A nanobody against the Straboviridae anti-sigma 70 protein: which substitutions help?

The target is the anti-sigma 70 protein from Straboviridae, and the sequence shown may be one domain of it.

Target sequence: MLEDIRDIFAVVSILIKFEREDIFQNPNLFIEFLNELGFRSNGRALTRQNFTKMIQSLSEADKTEMIEEFNEGHKAIYAMIEMHTNRG

Starting nanobody, each chain being numbered sequentially from its first residue: EVQLQESGGGLVQAGGSLRLSCAASGSSVSNLNMGWYRQAPGKQREVVAVIFSNGLALYVDSVKGRFTISRDNAKNTVYLQMNSLKPEDTAVYYCNVIFERFVENAEWGKGTLVTVSS

Modelled complex:
């Protein structure tokens, strides 16, 4: 679970580096992209709902660690976490 | 678990071409998200191109239109075709998985040196 989330945020950081923010700015497109890369939740394809639950499962310490770890994607990762934890 | 070997570097004049190879063992390249990186003297290692497992290839602006990353599943190899080389492309080139942390991968190889003379 936590390793998958780290890898997902690594994808975001890379997309920012390559100026392809368009891929993750649309949540449905991003979920489809992640499924194409083979990401799963409990063996099932990612959906908006199970992706939100995955993000919501992060502790405050885990969220802080992820934001600090992905230096180049820091702002976008913070916004994605906020989108799925505070809007929910 | 995946082992990566870079090759294909050399000395080339500006405007020339080289094709770098990244041979993989221990896992199929079709399942990997791979990148080519370079490190010039006195600079930090930087990513220049990536290829995701779904086939999407992305490039930094400084190499866009000149470099092409590709995958040959039959040879279990990822390539970087470098055309219209410039002296600023001079660096040691490395391949690796594209996650920034590299938490599960301590497989930075020795790299392959590309020297572009003016």
């Amino acid at each position: 679970m936590l390793e998958d989330i780290r890898d997902i945020f690594a994808v975001v950081s890379i997309l920012i580096k390559f100026e392809r923010e368009d891929i993750f700015q649309n949540p449905n497109l991003f979920i489809e992209f992640l499924n194409e890369l083979g990401f799963r939740s409990n063996g099932r394809a990612l959906t908006r709902q199970n992706f939100t639950k995955m993000i919501q499962s992060l502790s405050e310490a885990d969220k802080t660690e992820m934001i600090e770890e992905f230096n180049e994607g820091h702002k976008a990762i913070y916004a994605m976490i906020e989108m799925h934890t505070n809007r929910g | 678990e995946v082992q990566l070997q870079e090759s294909g570097g050399g000395l080339v004049q500006a405007g020339g071409s080289l094709r770098l190879s990244c041979a993989a063992s221990g896992s199929s390249v079709s399942n990997l998200n791979m990148g080519w990186y370079r490190q010039a003297p006195g600079k930090q290692r930087e990513v220049v191109a990536v290829i995701f497992s779904n086939g999407l290839a992305l490039y930094v602006d400084s190499v866009k239109g000149r470099f092409t990353i590709s995958r040959d599943n039959a040879k279990n190899t990822v390539y970087l075709q470098m055309n219209s080389l410039k002296p600023e492309d001079t660096a040691v080139y490395y391949c690796n998985v594209i996650f920034e942390r590299f938490v599960e991968n301590a497989e930075w190889g020795k790299g392959t040196l590309v020297t572009v003379s003016s």

Nothing here was measured at the bench; the structures and the effects on binding are all computational predictions.

1. Q: If we introduced E100K, in the binder's CDR3 loop, should we expect the binder to improve?
A: No, expect no meaningful change; the working design stays as it is. In the starting design, the binder's E100 only grazes the target's A10, S13 and F70. K100 makes no lasting contact with the target at all. Reversing the charge probably matters little here because the side chain was contributing so little to begin with.

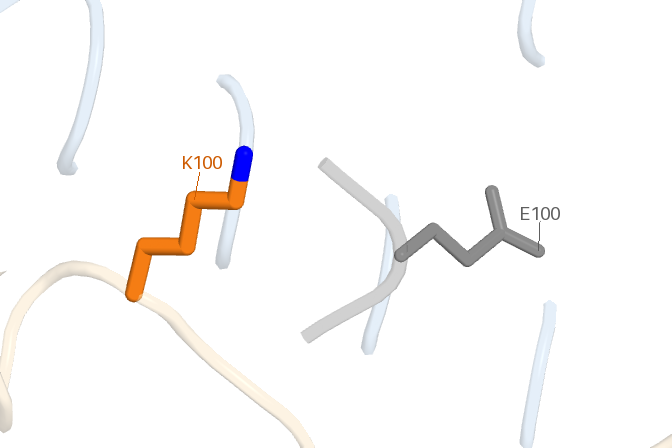
The E100K substitution in close-up, with the old binder laid onto the new pose: old side chain gray, new one orange, and no target residue (these would be blue) close enough to be drawn. These views use one predicted model apiece and draw its polar contacts as dashes; some don't hold up in repeat predictions, and the text doesn't count them.

2. Q: Is this binder improved by F52Y and L58I together, both in CDR2?
A: It appears not; predicted binding worsens greatly, and the working design is kept. Before the change, the binder's F52 sits against the target's I14, L15, F33 and L37, while its L58 covers F18 and R20. With both replaced, the model no longer settles on a trustworthy pose. Tyrosine brings a polar hydroxyl to a greasy patch, which may hurt, but the pair cannot be separated, so neither substitution takes the blame alone.

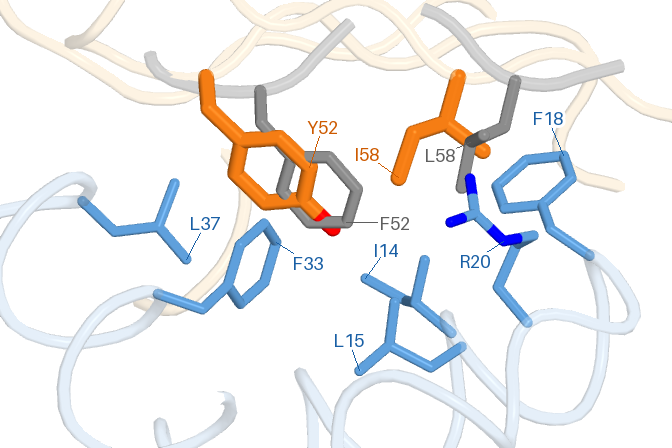
F52Y and L58I in close-up, with target residues I14, L15, F18, R20, F33 and L37.

3. Q: I'd welcome your opinion on whether R101K, in CDR3, pushes the affinity of the binder up or down.
A: Neither direction, it seems, by prediction, and the working design is unchanged. The binder's R101 forms a salt bridge with the target's E69, but it also lies close to R6, which carries the same positive charge. K101 keeps only a light touch on E69. Losing the salt bridge costs nothing noticeable, perhaps because the repulsion from R6 was already offsetting it.

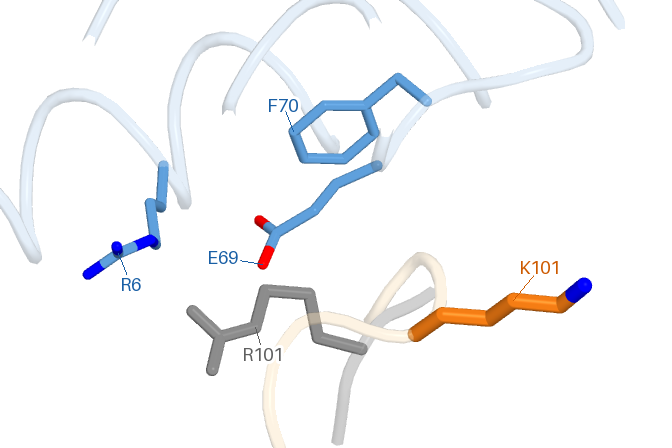
R101K in close-up, with target residues R6, E69 and F70.

4. Q: Relative to the working design, is the variant with V50I, F52R and Y59V in CDR2 and E100A in CDR3 a tighter or a looser binder of the target?
A: Looser, by a wide margin, according to the prediction; it is not carried forward. The binder's V50 rests on the target's I14 and F18, F52 fills the patch formed by I14, L15, F33 and L37, and Y59 and E100 make only slight contacts. None of these placements is predicted reliably in the variant. A charged arginine suits a hydrophobic patch poorly, which is a likely contributor, though four substitutions arrive at once.

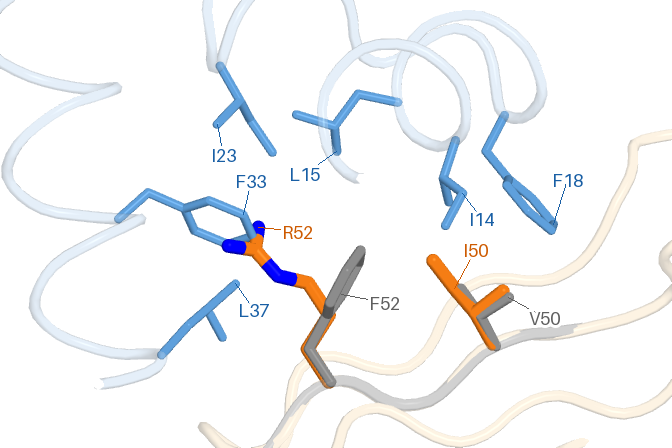
F52R and V50I in close-up, the variant laid onto the earlier design's pose, with target residues I14, L15, F18, I23, F33 and L37.

5. Q: If we introduced N54P in CDR2 and I98R in CDR3, should we expect the binder to improve?
A: No, expect a steep decline in predicted binding; the working design stands. The binder's N54 hydrogen-bonds to the target's E36 and lies against E36 and L37, while I98 nestles against I14. After the change, no dependable pose emerges. Proline cannot replace asparagine's side-chain hydrogen bond, and arginine puts a charge where a greasy group was. Either could be responsible.

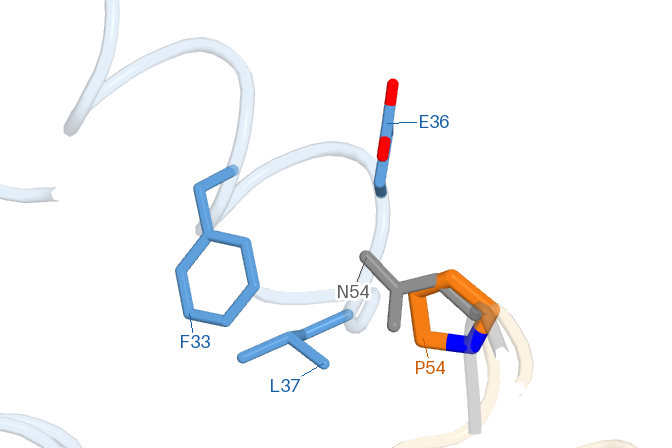
N54P in close-up, with target residues F33, E36 and L37.

6. Q: Is this binder improved by N54Y, a single substitution in CDR2?
A: It appears not; predicted binding is far worse, and the working design remains. This time N54 changes alone, so the loss belongs to this position. The binder's asparagine had held a hydrogen bond to the target's E36 and contact with L37, and with Y54 the predicted complex loses its definition. Tyrosine can also hydrogen-bond, so its much greater bulk is the likelier problem.

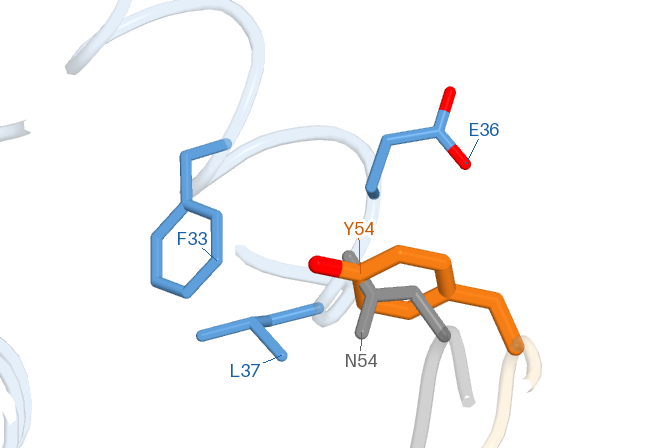
N54Y in close-up, with target residues F33, E36 and L37.

7. Q: I'd welcome your opinion on whether V50F, S53P and Y59N in CDR2, with R101G in CDR3, push the affinity of the binder up or down.
A: Down, plainly though not drastically, by prediction; the working design is retained. The binder's F50 still covers the target's I14 and F18, as V50 did. P53 keeps a faint touch on L37 but loses the one on E36, and N59 grazes F18 just as Y59 had. G101 reaches nothing, so the salt bridge to E69 is gone. Since R101K also gives up that salt bridge without harm, its loss alone is a weak explanation, and the contacts do not settle the matter.

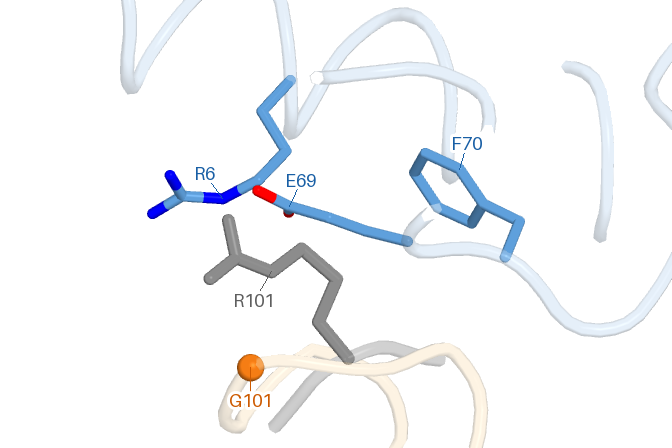
R101G in close-up, with target residues R6, E69 and F70.

8. Q: Relative to the working design, is the L58S variant, changed only in CDR2, a tighter or a looser binder of the target?
A: Looser, and by a large predicted margin, so L58 stays. The binder's leucine lies over the target's F18 and R20. With serine in its place, the model cannot place the binder with any assurance. Serine is small and polar, and probably gives F18 too little hydrophobic cover. As the only substitution made, it accounts for the loss.

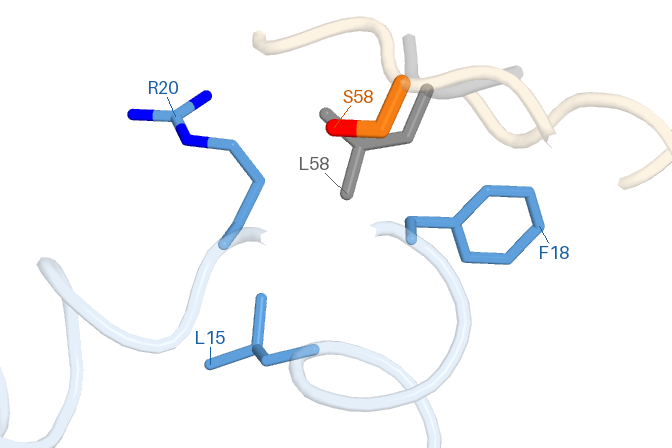
L58S in close-up, with target residues L15, F18 and R20.

9. Q: If we introduced V50M, L56Y and L58F in CDR2 and E104N in CDR3, should we expect the binder to improve?
A: No, expect a severe decline by prediction; the working design goes on unchanged. In it, the binder's V50 touches the target's I14 and F18, L56 touches F33, L58 covers F18 and R20, and E104 has no steady contact. The variant yields no firm pose. All three CDR2 replacements are larger than the originals, so crowding is a reasonable suspicion, but no single one can be singled out.

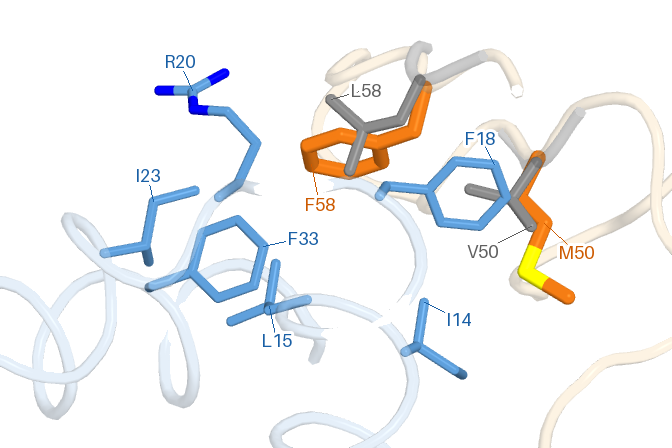
L58F and V50M in close-up, with target residues I14, L15, F18, R20, I23 and F33.

10. Q: Is this binder improved by S53G, L56M and Y59K in CDR2 together with I98S in CDR3?
A: It appears not; predicted binding falls far below that of the working design, which is kept. The binder's L56 had rested on the target's F33 and I98 on I14, while S53 and Y59 made only marginal contacts. Afterwards the arrangement is too uncertain to read. Serine at 98 trades a greasy side chain for a small polar one, a plausible part of the loss, but the four are not tested apart.

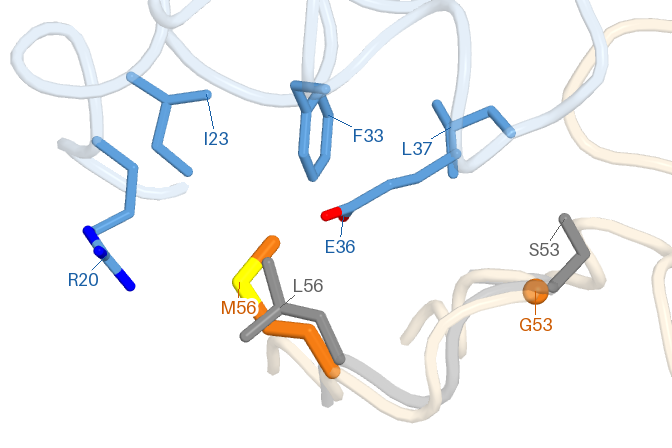
L56M and S53G in close-up, with target residues R20, I23, F33, E36 and L37.

11. Q: I'd welcome your opinion on whether N54A in CDR2 with E100H in CDR3 pushes the affinity of the binder up or down.
A: Down, and heavily, by prediction; the working design holds its place. The binder's N54 gives up its hydrogen bond to the target's E36, which alanine's side chain cannot make, and the pose is no longer credible. E100 had only brushed A10, S13 and F70. Suspicion falls on N54A, since E100K is harmless, but histidine at 100 is not tested by itself.

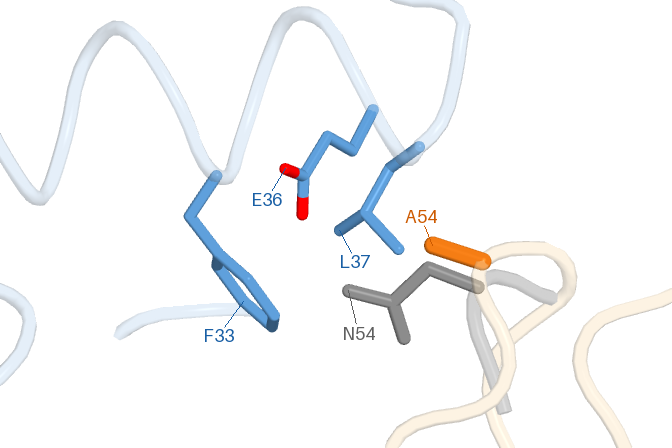
N54A in close-up, with target residues F33, E36 and L37.

12. Q: Relative to the working design, is the variant with N54K and L56F, both in CDR2, a tighter or a looser binder of the target?
A: Looser, very much so in the prediction, and it is set aside. The binder's N54 bonds to the target's E36, and L56 sits on F33. Lysine's positive charge might have been expected to attract the negative E36, yet no convincing pose results. Charge attraction alone apparently does not replace what asparagine does, although L56F may share the blame.

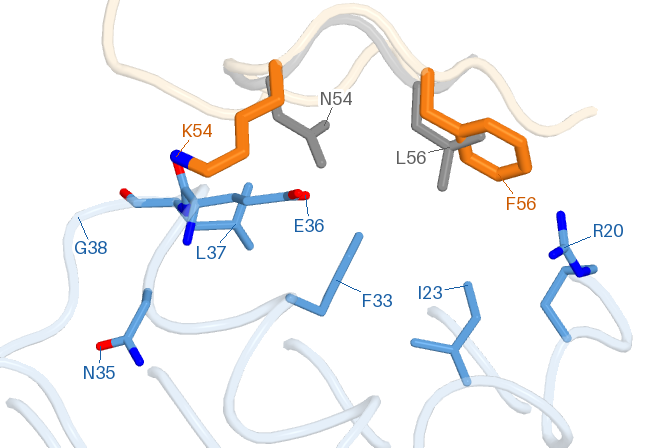
N54K and L56F in close-up, the variant laid onto the earlier design's pose, with target residues R20, I23, F33, N35, E36, L37 and G38.

13. Q: If we introduced N54S and A57I in CDR2 and F99G and E100T in CDR3, should we expect the binder to improve?
A: No, expect a marked decline in predicted binding; the working design persists. Besides N54's bond to the target's E36, this variant gives up the binder's F99, which lies against D7, A10 and V11. A57 had no steady contact and E100 very little. The model finds no secure pose. Glycine has no side chain to cover A10 and V11, a probable but unisolated cost.

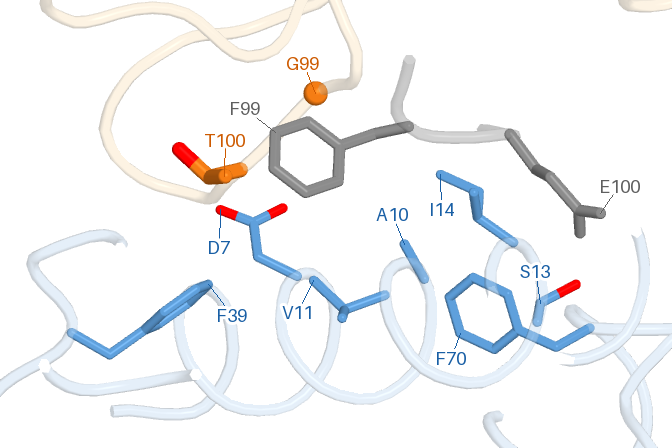
E100T and F99G in close-up, the variant laid onto the earlier design's pose, with target residues D7, A10, V11, S13, I14, F39 and F70.

14. Q: Is this binder improved by R101L, a lone substitution in CDR3?
A: It appears so, by prediction, and R101L becomes part of the working design. The binder's R101 had bridged to the target's E69 while crowding the like-charged R6. L101 has no steady contact with the target, but the neighboring F102 now rests on F70. Relief from the repulsion at R6, plus that new hydrophobic contact, may explain the gain.

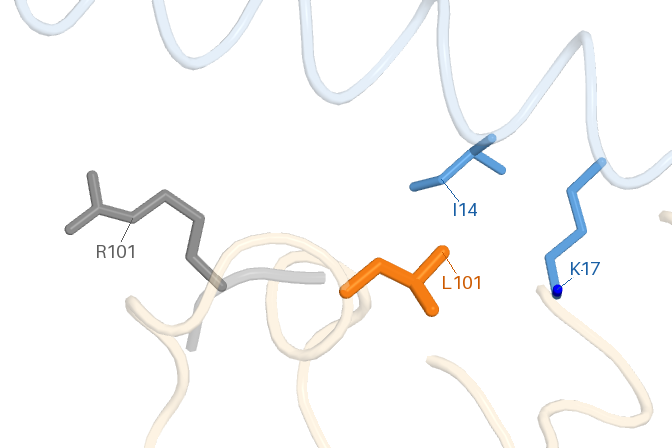
R101L in close-up, the old binder laid onto the new pose, with target residues I14 and K17.

15. Q: I'd welcome your opinion on whether F52T and N54S, both in CDR2, push the affinity of the binder up or down.
A: Down, by a large predicted amount, so the working design with L101 continues. In it, the binder's F52 covers the target's L15, F33 and L37, and N54 bonds to E36. The variant has no reliable pose. Threonine is smaller and more polar than phenylalanine and likely covers the greasy patch poorly. Serine can still hydrogen-bond but is shorter than asparagine; the two effects remain entangled.

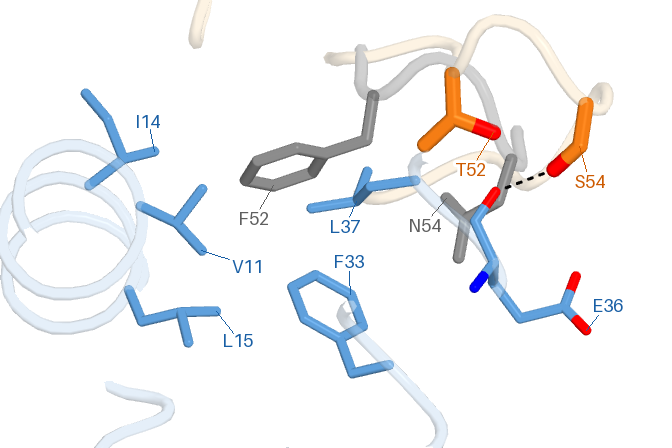
F52T and N54S in close-up, with target residues V11, I14, L15, F33, E36 and L37.

16. Q: Relative to the working design, is the variant with L58W in CDR2 and F99N in CDR3 a tighter or a looser binder of the target?
A: Looser, again by a wide predicted margin, and nothing is carried forward. The binder's L58 had covered the target's F18 and R20, and F99 had lain against D7 and A10. Neither replacement has a placement worth trusting. Tryptophan is much bulkier than leucine, and asparagine is polar where a hydrophobic ring had been; either or both may matter.

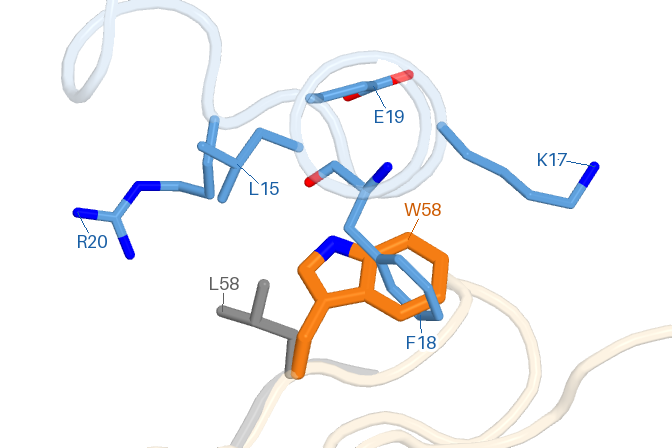
L58W in close-up, the variant laid onto the earlier design's pose, with target residues L15, K17, F18, E19 and R20.

17. Q: If we introduced Y59L in CDR2 and F99L, L101R and E104R in CDR3, should we expect the binder to improve?
A: Yes, improvement is expected by prediction, and all four join the working design. The binder's R101 now forms a salt bridge with the target's D4, hydrogen-bonds to D7 through its own backbone, and also touches E3. L99 reaches D7, A10, V11 and F39, while F102 moves from F70 to G38. L59 and R104 make only light contacts. Opposite charges meeting around R101 probably help, but the share of each substitution is unknown.

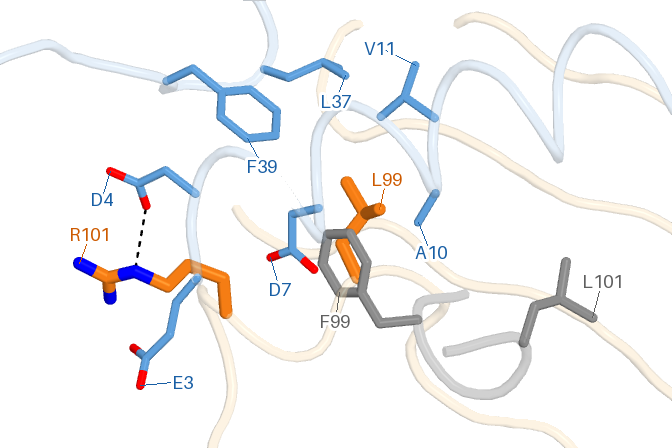
F99L and L101R in close-up, the old binder laid onto the new pose, with target residues E3, D4, D7, A10, V11, L37 and F39.

18. Q: Is this binder improved by E100R and F102G, both in CDR3?
A: It appears so, by prediction, and both enter the working design. The binder's E100 had barely reached the target's D7; R100 hydrogen-bonds to D7 through its backbone, though it sits near the like-charged R6. G102 loses F102's contact with G38 and F39, while the side chain of R101 gains a hydrogen bond to the backbone of L37. These new polar contacts may outweigh the lost packing, but the two substitutions are not separated.

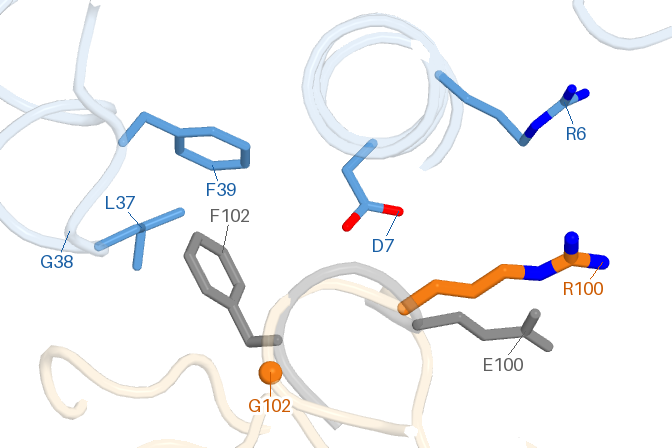
E100R and F102G in close-up, with target residues R6, D7, L37, G38 and F39.

19. Q: I'd welcome your opinion on whether A57E and L59Y in CDR2, with L99F and R100S in CDR3, push the affinity of the binder up or down.
A: Down, clearly but not drastically, by prediction; the working design stays as it was. The binder's F99 still covers the target's D7, V11 and F39 and adds I14, yet S100 only brushes D7. R101 loses both its salt bridge with D4 and its hydrogen bond to the backbone of L37, and F52 loses I14. The missing polar contacts around R101 are the likeliest reason, whichever substitution disturbs them.

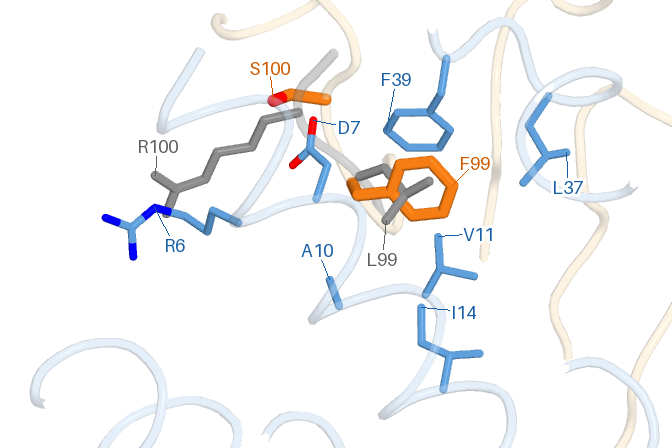
L99F and R100S in close-up, with target residues R6, D7, A10, V11, I14, L37 and F39.

The best design overall is the one reached in trial 18. It is predicted to bind far better than the start, from which it differs by Y59L, F99L, E100R, F102G and E104R; position 101 is arginine once more.

Final sequence: EVQLQESGGGLVQAGGSLRLSCAASGSSVSNLNMGWYRQAPGKQREVVAVIFSNGLALLVDSVKGRFTISRDNAKNTVYLQMNSLKPEDTAVYYCNVILRRGVRNAEWGKGTLVTVSS

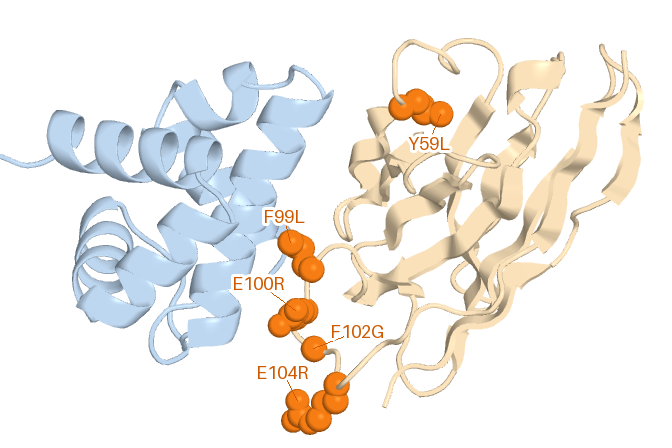
The whole final complex, target in pale blue and binder in pale orange, with the side chains that differ from the start shown as orange spheres.

What does this target want from a binder? The predictions favor a hydrophobic CDR2 surface with one well-placed polar residue. The binder's L58, over the target's F18 and R20, should stay leucine: serine alone is very costly, and isoleucine, phenylalanine and tryptophan appear only in failing combinations. N54, bonded to E36, tolerates nothing tried. Tyrosine fails alone; proline, alanine, lysine and serine fail in company. F52 suits the patch of I14, F33 and L37, and tyrosine, arginine and threonine there all accompany large losses, though never alone. V50, L56 and I98 also look best left hydrophobic and unchanged, with the same caution. V47 and V60, which touch F18, are never tested, nor is D61, which sits near the like-charged E19.

CDR3 offers more room. Position 99 favors a hydrophobic side chain: leucine belongs to a winning combination, while glycine and asparagine belong to failing ones. Position 101 depends on its surroundings. Arginine beside R6 is no better than lysine and worse than leucine, yet in the later pose it is well supplied with partners in D4, D7 and L37. At position 100, lysine changes nothing at first, and arginine later arrives with a gain, so its value seems tied to the pose. The safest course the predictions suggest is to keep the CDR2 contacts intact, avoid placing polar or charged groups against the greasy patch, and look for gains in CDR3, where positive charge can meet D4 without leaning on R6.